Substitutions in a minibinder against a DUF6455 family protein

The target is a DUF6455 family protein from Sulfitobacter sediminilitoris.

Target sequence: MGPSMSEDWIRRFDERMALWRSMRSVTGAELAYGRHSKDVQEDIRKGIITCHECSATRACRLWLADAAQGTPPPFFCPNRERFIRLSEMASVH

Starting binder sequence: MSVAESLFKIVQEIYKKKLSRKEIRKIVEERLPPDFVNWIEAKAVAELYKKMIKKLPPNSKKAKKLIKIADLIIEELEEELEK

Predicted structure:
């Protein structure tokens, strides 16, 4: 892999990480600071990868532009069930 | 500096200097913020980096070495996440 490809890759990853973080914030799926179980670690890791590979990023950006804090994840989101699961865990703690 | 930018620079340094596993552990600890969420993100970034490299033309010796380096970084991050 060459340096110019790495710059494009870094930019793409940063854009997708921003969508992941915004969706997590809006849907209430931000977990407390600190350590979490292996199952939670895997959920977060898989969620990040899913957002990176997502083909619905335009719909995601449009949805986020209007979403109020605490809004459930949209049906088009490939992480929908994951955000629901994580938000339920966040509300208990 | 983003986690992706940090990871890429770490991989290039490991590749160019042929760093040992002990040296790799030190770089991961020094250049990634020491918190649980950032280490999960770094692990995900390393996995995505591997997927990207595997899409390059096959049989590249450099590509095989970069995949091995990414695997070593993932192993170090897994150890930190287990603590």

Every structure and every effect on binding described here comes from computation, not measurement.

1. Is the binder mutant Phe8→His/Phe36→Asn/Lys43→Leu predicted to strengthen or weaken binding? Prediction: to strengthen it. In helix 1, His8 lies against target Trp9 and Ile10, where Phe8 met Met1, Ser6 and Ile10. In helix 3, Asn36 gives up the phenyl ring's contacts with target Gly34 to His36 and Gln41. Leu43 loses a salt bridge to target Glu42 but still rests on Arg45, without setting a positive charge beside it. That relief may help, though no substitution is tested alone. This mutant becomes the parent.

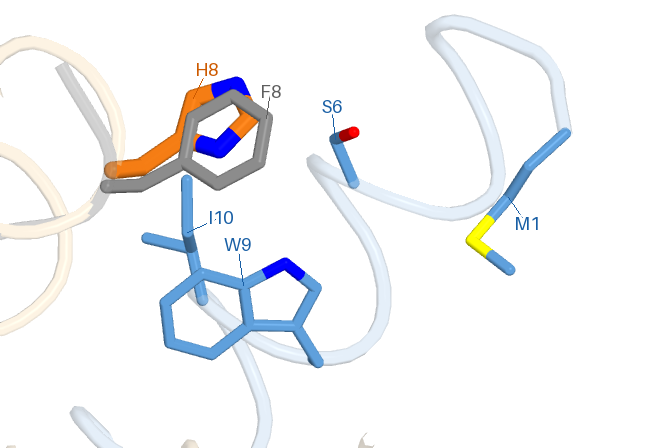
Phe8→His near target Met1, Ser6, Trp9 and Ile10, with the old side chain gray, the new one orange and target residues blue. Throughout, dashed lines are the polar contacts of just the one model drawn; the discussion ignores those that don't recur across predictions.

2. Is binding gained or reduced with Ile10→Thr/Asn38→Leu? Prediction: reduced. Neither original residue has a steady target contact; Thr10 makes none, and Leu38 only grazes target Arg21. Binder His8 leaves target Trp9, but the contacts do not clearly explain the loss. The parent stays.

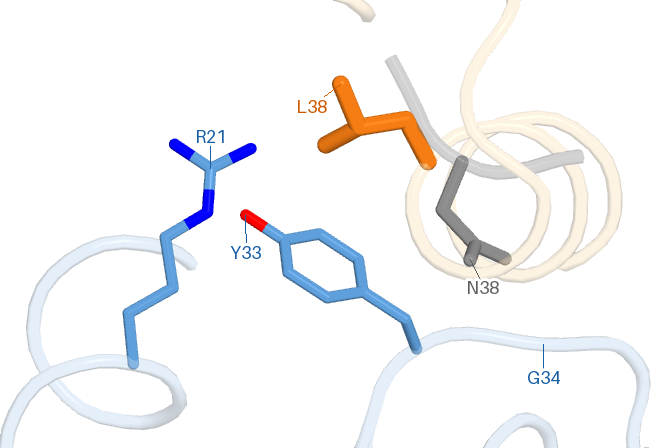
Asn38→Leu with target Arg21, Tyr33 and Gly34.

3. How would Ala4→Gly/Glu47→Pro/Glu80→Asp change engagement with the target? Prediction: it weakens engagement greatly. The Ala4 methyl nestles among target Trp9, Ile10 and Phe13, whereas glycine only skims that area. Pro47 loses the salt bridge to target Arg45 and, lacking an amide hydrogen, may disturb helix 3. Asp80 keeps the backbone hydrogen bond to target Arg35, so the other substitutions are likelier culprits. The parent stays.

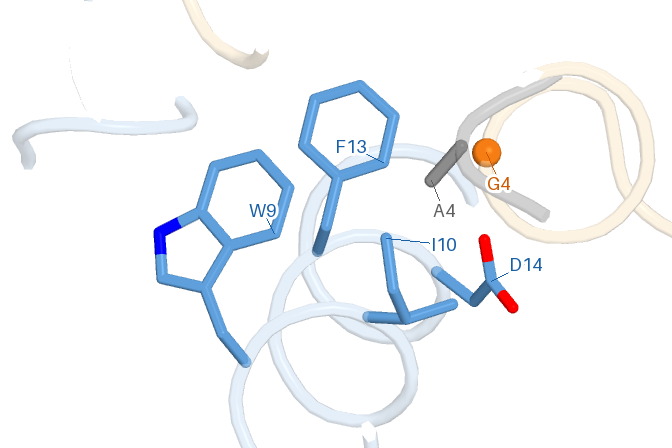
Ala4→Gly with target Trp9, Ile10, Phe13 and Asp14.

4. True or false: Ile40→Arg/Leu81→Val would cost the binder some of its binding. Prediction: true, and the loss is large. Ile40, in helix 3, fits against target His36, Gln41, Ile44 and Arg45. Arginine keeps Gln41 and pairs with Glu42, but brings its charge close to Arg45. In helix 4, Val81 loses the backbone bond to target Arg35 and hardly reaches Gln41. A new salt bridge seems poor payment for the lost packing, and the parent stays.

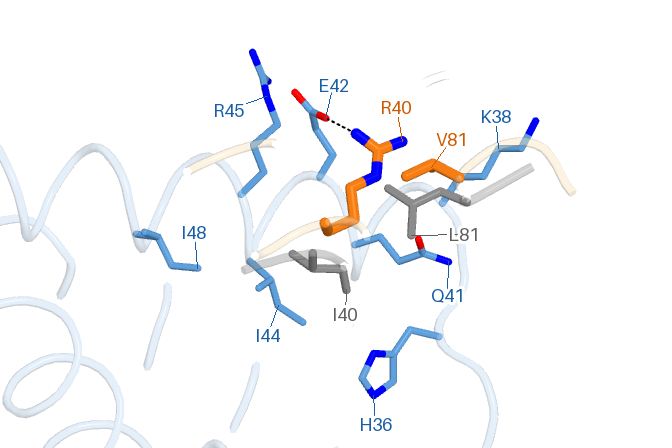
Ile40→Arg and Leu81→Val with target His36, Lys38, Gln41, Glu42, Ile44, Arg45 and Ile48.

5. Is Ala4→Arg/Glu41→Phe/Leu48→Ser deleterious to binding? Prediction: yes, severely. The mutant cannot be placed reliably on the target, so only the old contacts guide us. Arginine may crowd the hydrophobic site of Ala4, phenylalanine cannot form Glu41's salt bridge to target Arg21, and serine is a small, polar stand-in for a leucine lying against target Phe13, Ile49 and His52. Blame cannot be divided, and the parent stays.

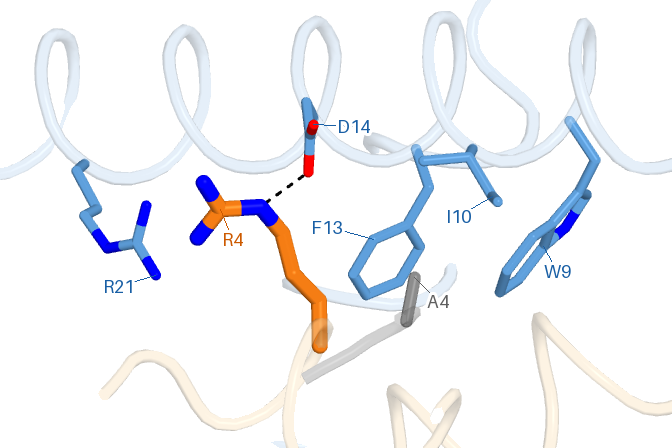
Ala4→Arg with target Trp9, Ile10, Phe13, Asp14 and Arg21.

6. What happens to binding in the Ala4→Gly/Met52→Ala mutant? Prediction: it likely falls a long way. Gly4 again loses its hold on the target's hydrophobic patch, while Ala52, in helix 3, still meets target Trp9 as methionine did. This points toward the missing methyl at position 4, though glycine's flexibility could also loosen helix 1. The parent stays.

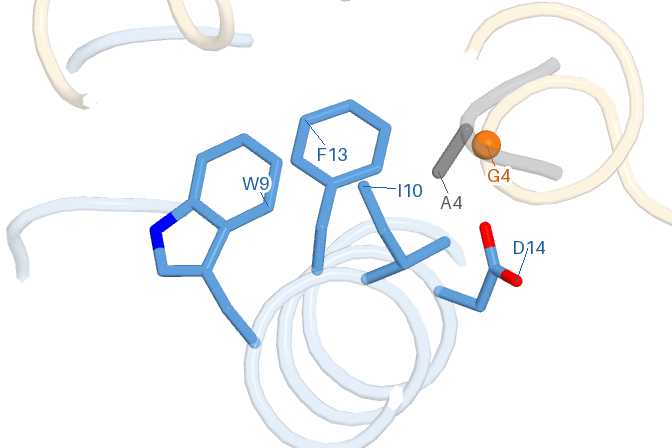
Ala4→Gly beside target Trp9, Ile10, Phe13 and Asp14.

7. Is Lys51→Leu/Leu56→Met predicted to strengthen or weaken binding? Prediction: to weaken it. Lys51, in helix 3, forms a salt bridge with target Glu53, which uncharged leucine merely brushes. Loop residue 56 contacts target Met1 either way. The lost charge pair is a plausible cause, although backbone bonds from binder Glu80 and Leu81 to target Arg35 also disappear. The parent stays.

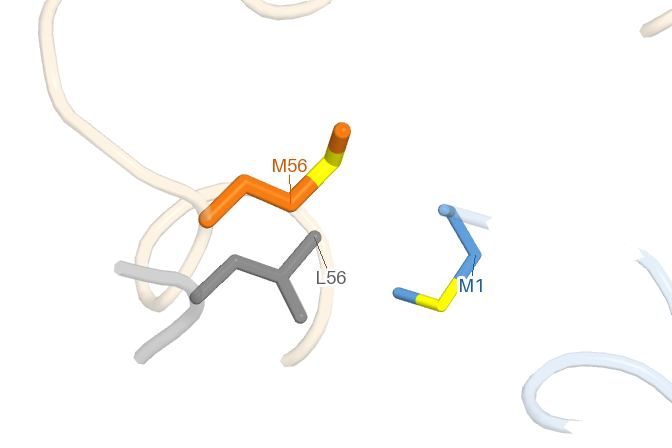
Leu56→Met with target Met1.

8. Is binding gained or reduced with Glu5→Gln/Lys51→Glu? Prediction: reduced. Residue 5, in helix 1, only grazes target Ile10 before and after. Glu51 turns an attraction to target Glu53 into a potential repulsion and makes no steady contact, again suggesting that the positive charge is useful. The parent stays.

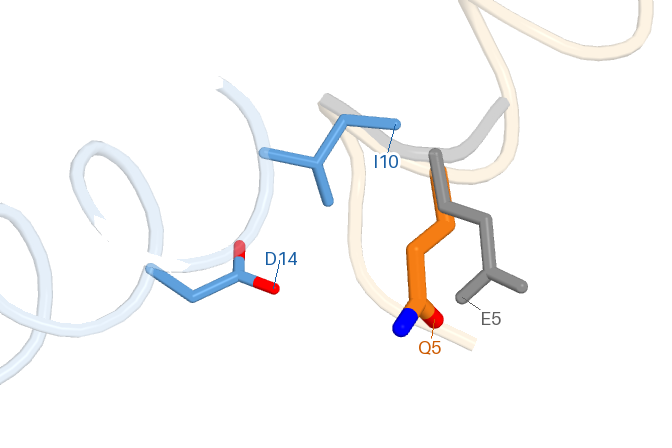
Glu5→Gln with target Ile10 and Asp14.

9. How would Ser2→Gly/Ala44→Arg change engagement? Prediction: it weakens engagement drastically, leaving no trustworthy model of the complex. In the parent, loop residue Ser2 hydrogen-bonds to target Asp14, and Ala44, in helix 3, sits against target Ile48. Glycine has no hydroxyl to offer, and arginine probably overfills the space while approaching target Arg45. The parent stays.

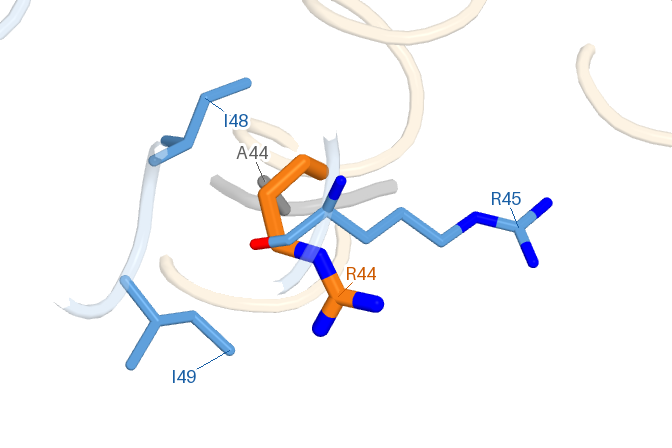
Ala44→Arg with target Arg45, Ile48 and Ile49.

10. True or false: Ala4→Gly/Glu5→Gln/Met52→Asp would cost some binding. Prediction: true. The binder shifts on the target, and Gly4 trades the hydrophobic patch for a faint touch on target Asp14. Gln5 remains marginal. Asp52 keeps target Trp9 and adds a hydrogen bond to it, while binder Glu41 gains a salt bridge to target Arg24. These gains may explain why the loss is milder than in the earlier Gly4 mutants. The parent stays.

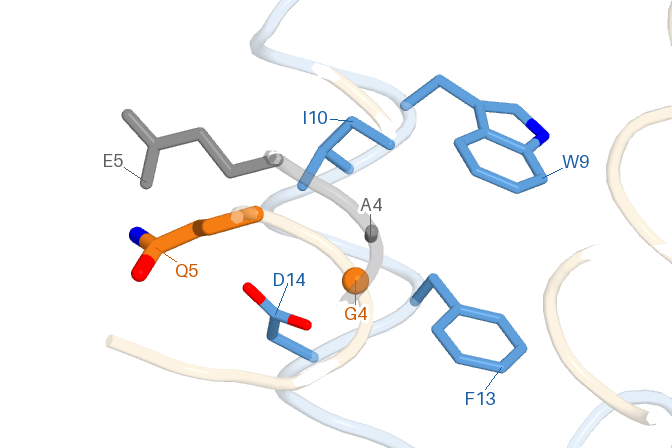
Ala4→Gly and Glu5→Gln with target Trp9, Ile10, Phe13 and Asp14.

11. Is Ser2→Arg/Leu43→Tyr/Glu80→Trp deleterious to binding? Prediction: yes. Arg2 leans on target Asp14 without serine's hydrogen bond, though the backbone of binder residues 3 to 5 now bonds there. Tyr43 rests on target Arg45 as leucine did. Trp80 makes no steady contact, and binder residues 80, 81 and 83 all lose their backbone bonds to target Arg35. Releasing this end of the binder may be the main cost. The parent stays.

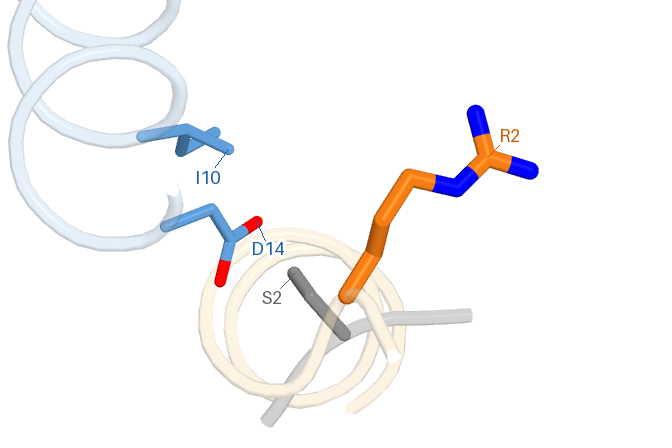
Ser2→Arg with target Ile10 and Asp14.

12. What happens to binding with Ile40→Asn/Leu48→Met? Prediction: it likely drops sharply. Met48 preserves leucine's contacts with target Phe13, Ile49 and His52. Asn40 keeps target Ile44 but loses His36, Gln41 and Arg45. Together with the Arg40 mutant, this suggests that position 40 needs nonpolar bulk. The parent stays.

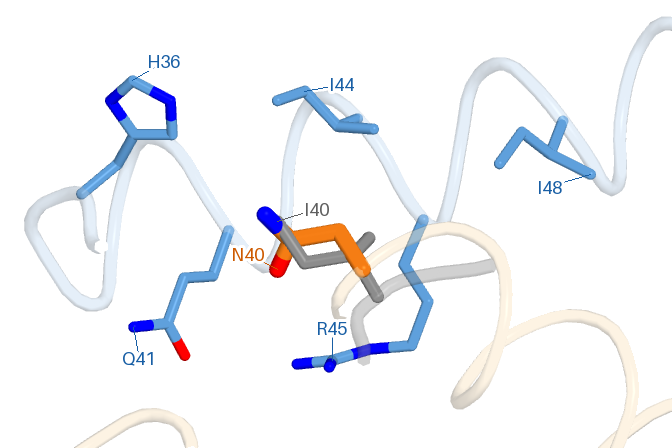
Ile40→Asn with target His36, Gln41, Ile44, Arg45 and Ile48.

13. Is Val37→Glu/Leu56→Asn predicted to strengthen or weaken binding? Prediction: to strengthen it. Val37, in helix 3, has no steady partner, but the longer, charged glutamate forms a salt bridge with target Arg24 and a hydrogen bond with target His36. Asn56 lets go of target Met1. Helix 1 also resettles: Ala4 leaves target Trp9 and Ile10, Leu7 meets target Met5, and His8 bonds to the Met5 backbone. Glu37 is the likelier source of the gain, though it is not isolated. This mutant becomes the parent.

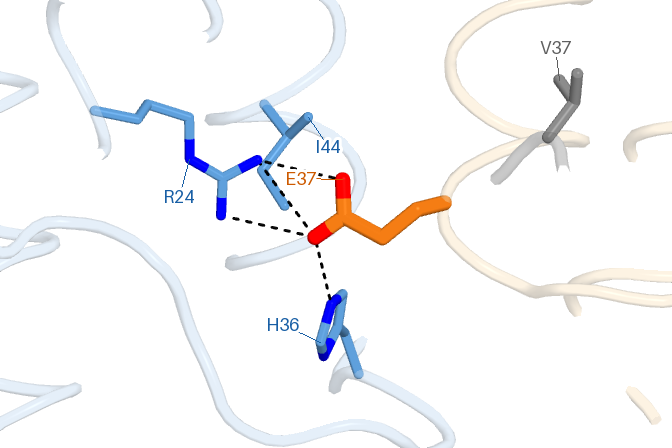
Val37→Glu with target Arg24, His36 and Ile44, the old binder laid onto the new pose.

14. Is binding gained or reduced with Asp35→His/Lys51→Asn/Met52→Phe? Prediction: much reduced. Loop residue 35 only skims target Tyr33 in either form. Asn51 loses the salt bridge to target Glu53. Phe52 reaches target Met1 and Met5 as well as Trp9, but binder His8 loses its hold on target Ser4 and the Met5 backbone. The ring may be displacing the target's N-terminal segment, so more contact need not mean a better fit. The parent stays.

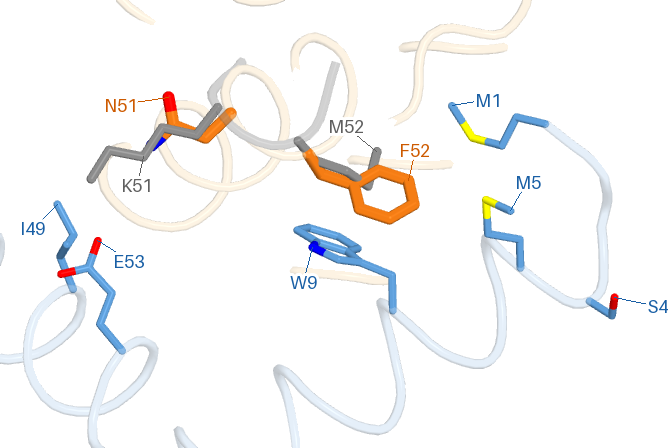
Met52→Phe and Lys51→Asn with target Met1, Ser4, Met5, Trp9, Ile49 and Glu53.

15. How would Val45→Ala/Met52→Ala change engagement? Prediction: it leaves engagement about the same. In helix 3, Ala45 keeps target Phe13 but loses Met5 and Trp9, and Ala52 touches Trp9 only lightly. Bulk here appears dispensable, which supports suspecting Gly4 in mutant 6, although that had a different parent. With nothing gained, the parent stays.

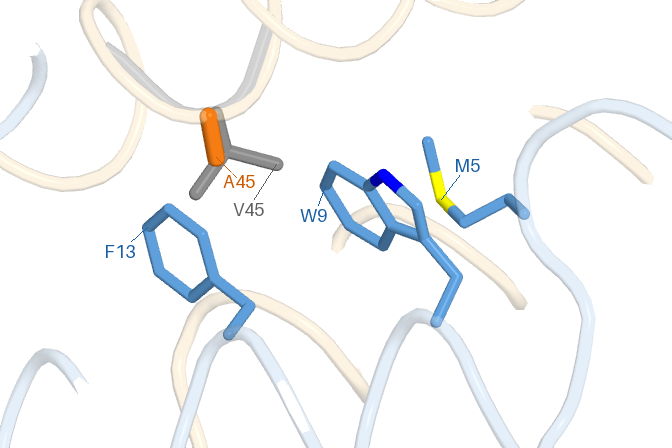
Val45→Ala with target Met5, Trp9 and Phe13.

16. True or false: His8→Leu/Glu41→Ile would cost some binding. Prediction: false; binding is roughly retained. Leu8 gives up target Ser4 and the Met5 backbone bond, lying instead on Trp9 and Ile10. Ile41 keeps target Phe13 and Met17, shedding both the salt bridge to Arg21 and an unfavorable approach to Asp14. Gains and losses may cancel. The parent stays.

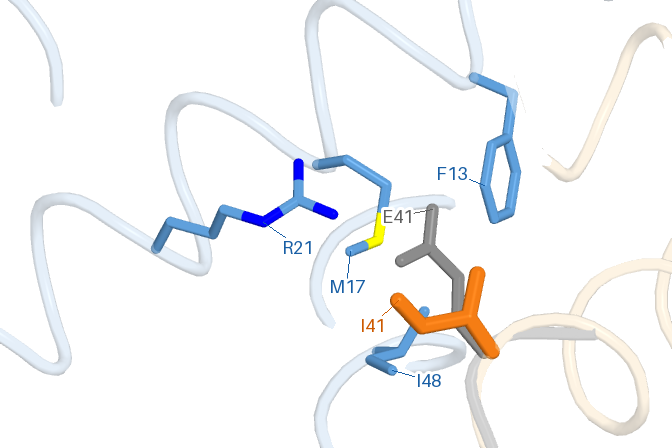
Glu41→Ile with target Phe13, Met17, Arg21 and Ile48.

17. Is Ala44→Gly/Val45→Ala/Ile53→Glu deleterious to binding? Prediction: yes, strongly. Gly44 loses the contact with target Ile48 and only brushes Phe13, Arg45 and Ile49. Ala45 again keeps just target Phe13, a change tolerated in mutant 15. Residue 53 has no steady target contact in either form. The lost methyl at 44 is the natural suspect, though glycine or Glu53 could also unsettle helix 3. The parent stays.

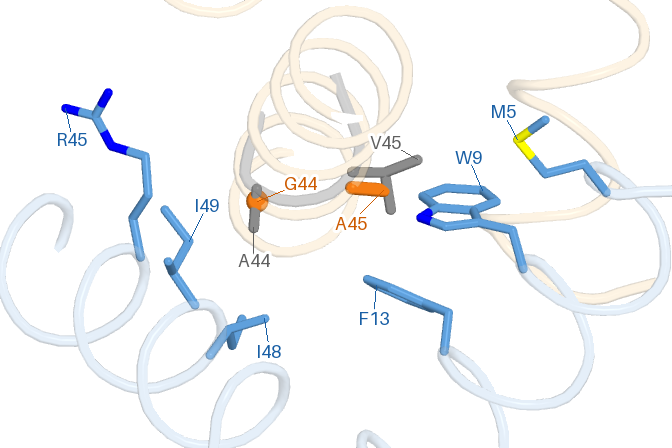
Val45→Ala and Ala44→Gly with target Met5, Trp9, Phe13, Arg45, Ile48 and Ile49.

The best design is mutant 13, carrying Phe8→His/Phe36→Asn/Val37→Glu/Lys43→Leu/Leu56→Asn. It is predicted to bind far better than the starting binder, and its interface is modelled with confidence.

Final binder sequence: MSVAESLHKIVQEIYKKKLSRKEIRKIVEERLPPDNENWIEALAVAELYKKMIKKNPPNSKKAKKLIKIADLIIEELEEELEK

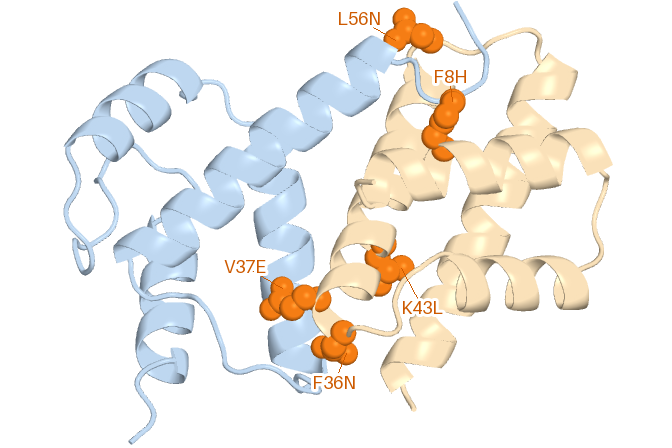
The final complex, with the target pale blue, the binder pale orange and side chains that differ from the start as orange spheres.

What does this target want from a binder? The predictions favor a close nonpolar fit along helix 3: isoleucine at 40 against target Gln41, Ile44 and Arg45, alanine at 44 against target Ile48, and a leucine-like residue at 48 against target Trp9, Phe13, Ile49 and His52. In helix 1, they favor alanine at 4 beside target Phe13.

Around that core, they favor matched charges and hydrogen bonds: binder Glu37 with target Arg24 and His36, Lys51 with target Glu53, uncharged Leu43 beside target Arg45, Ser2 with target Asp14, and the binder's C-terminal backbone with target Arg35. Positions 8 and 41 tolerate aliphatic residues, and 45 and 52 tolerate alanine, at least in the pairs tried.

The predictions disfavor glycine or arginine at 4 and 44, polar or charged residues at 40, and loss of the lysine at 51, and they cast suspicion on proline at 47 and large rings at 52 and 80. Because substitutions always come in groups, each preference remains an inference.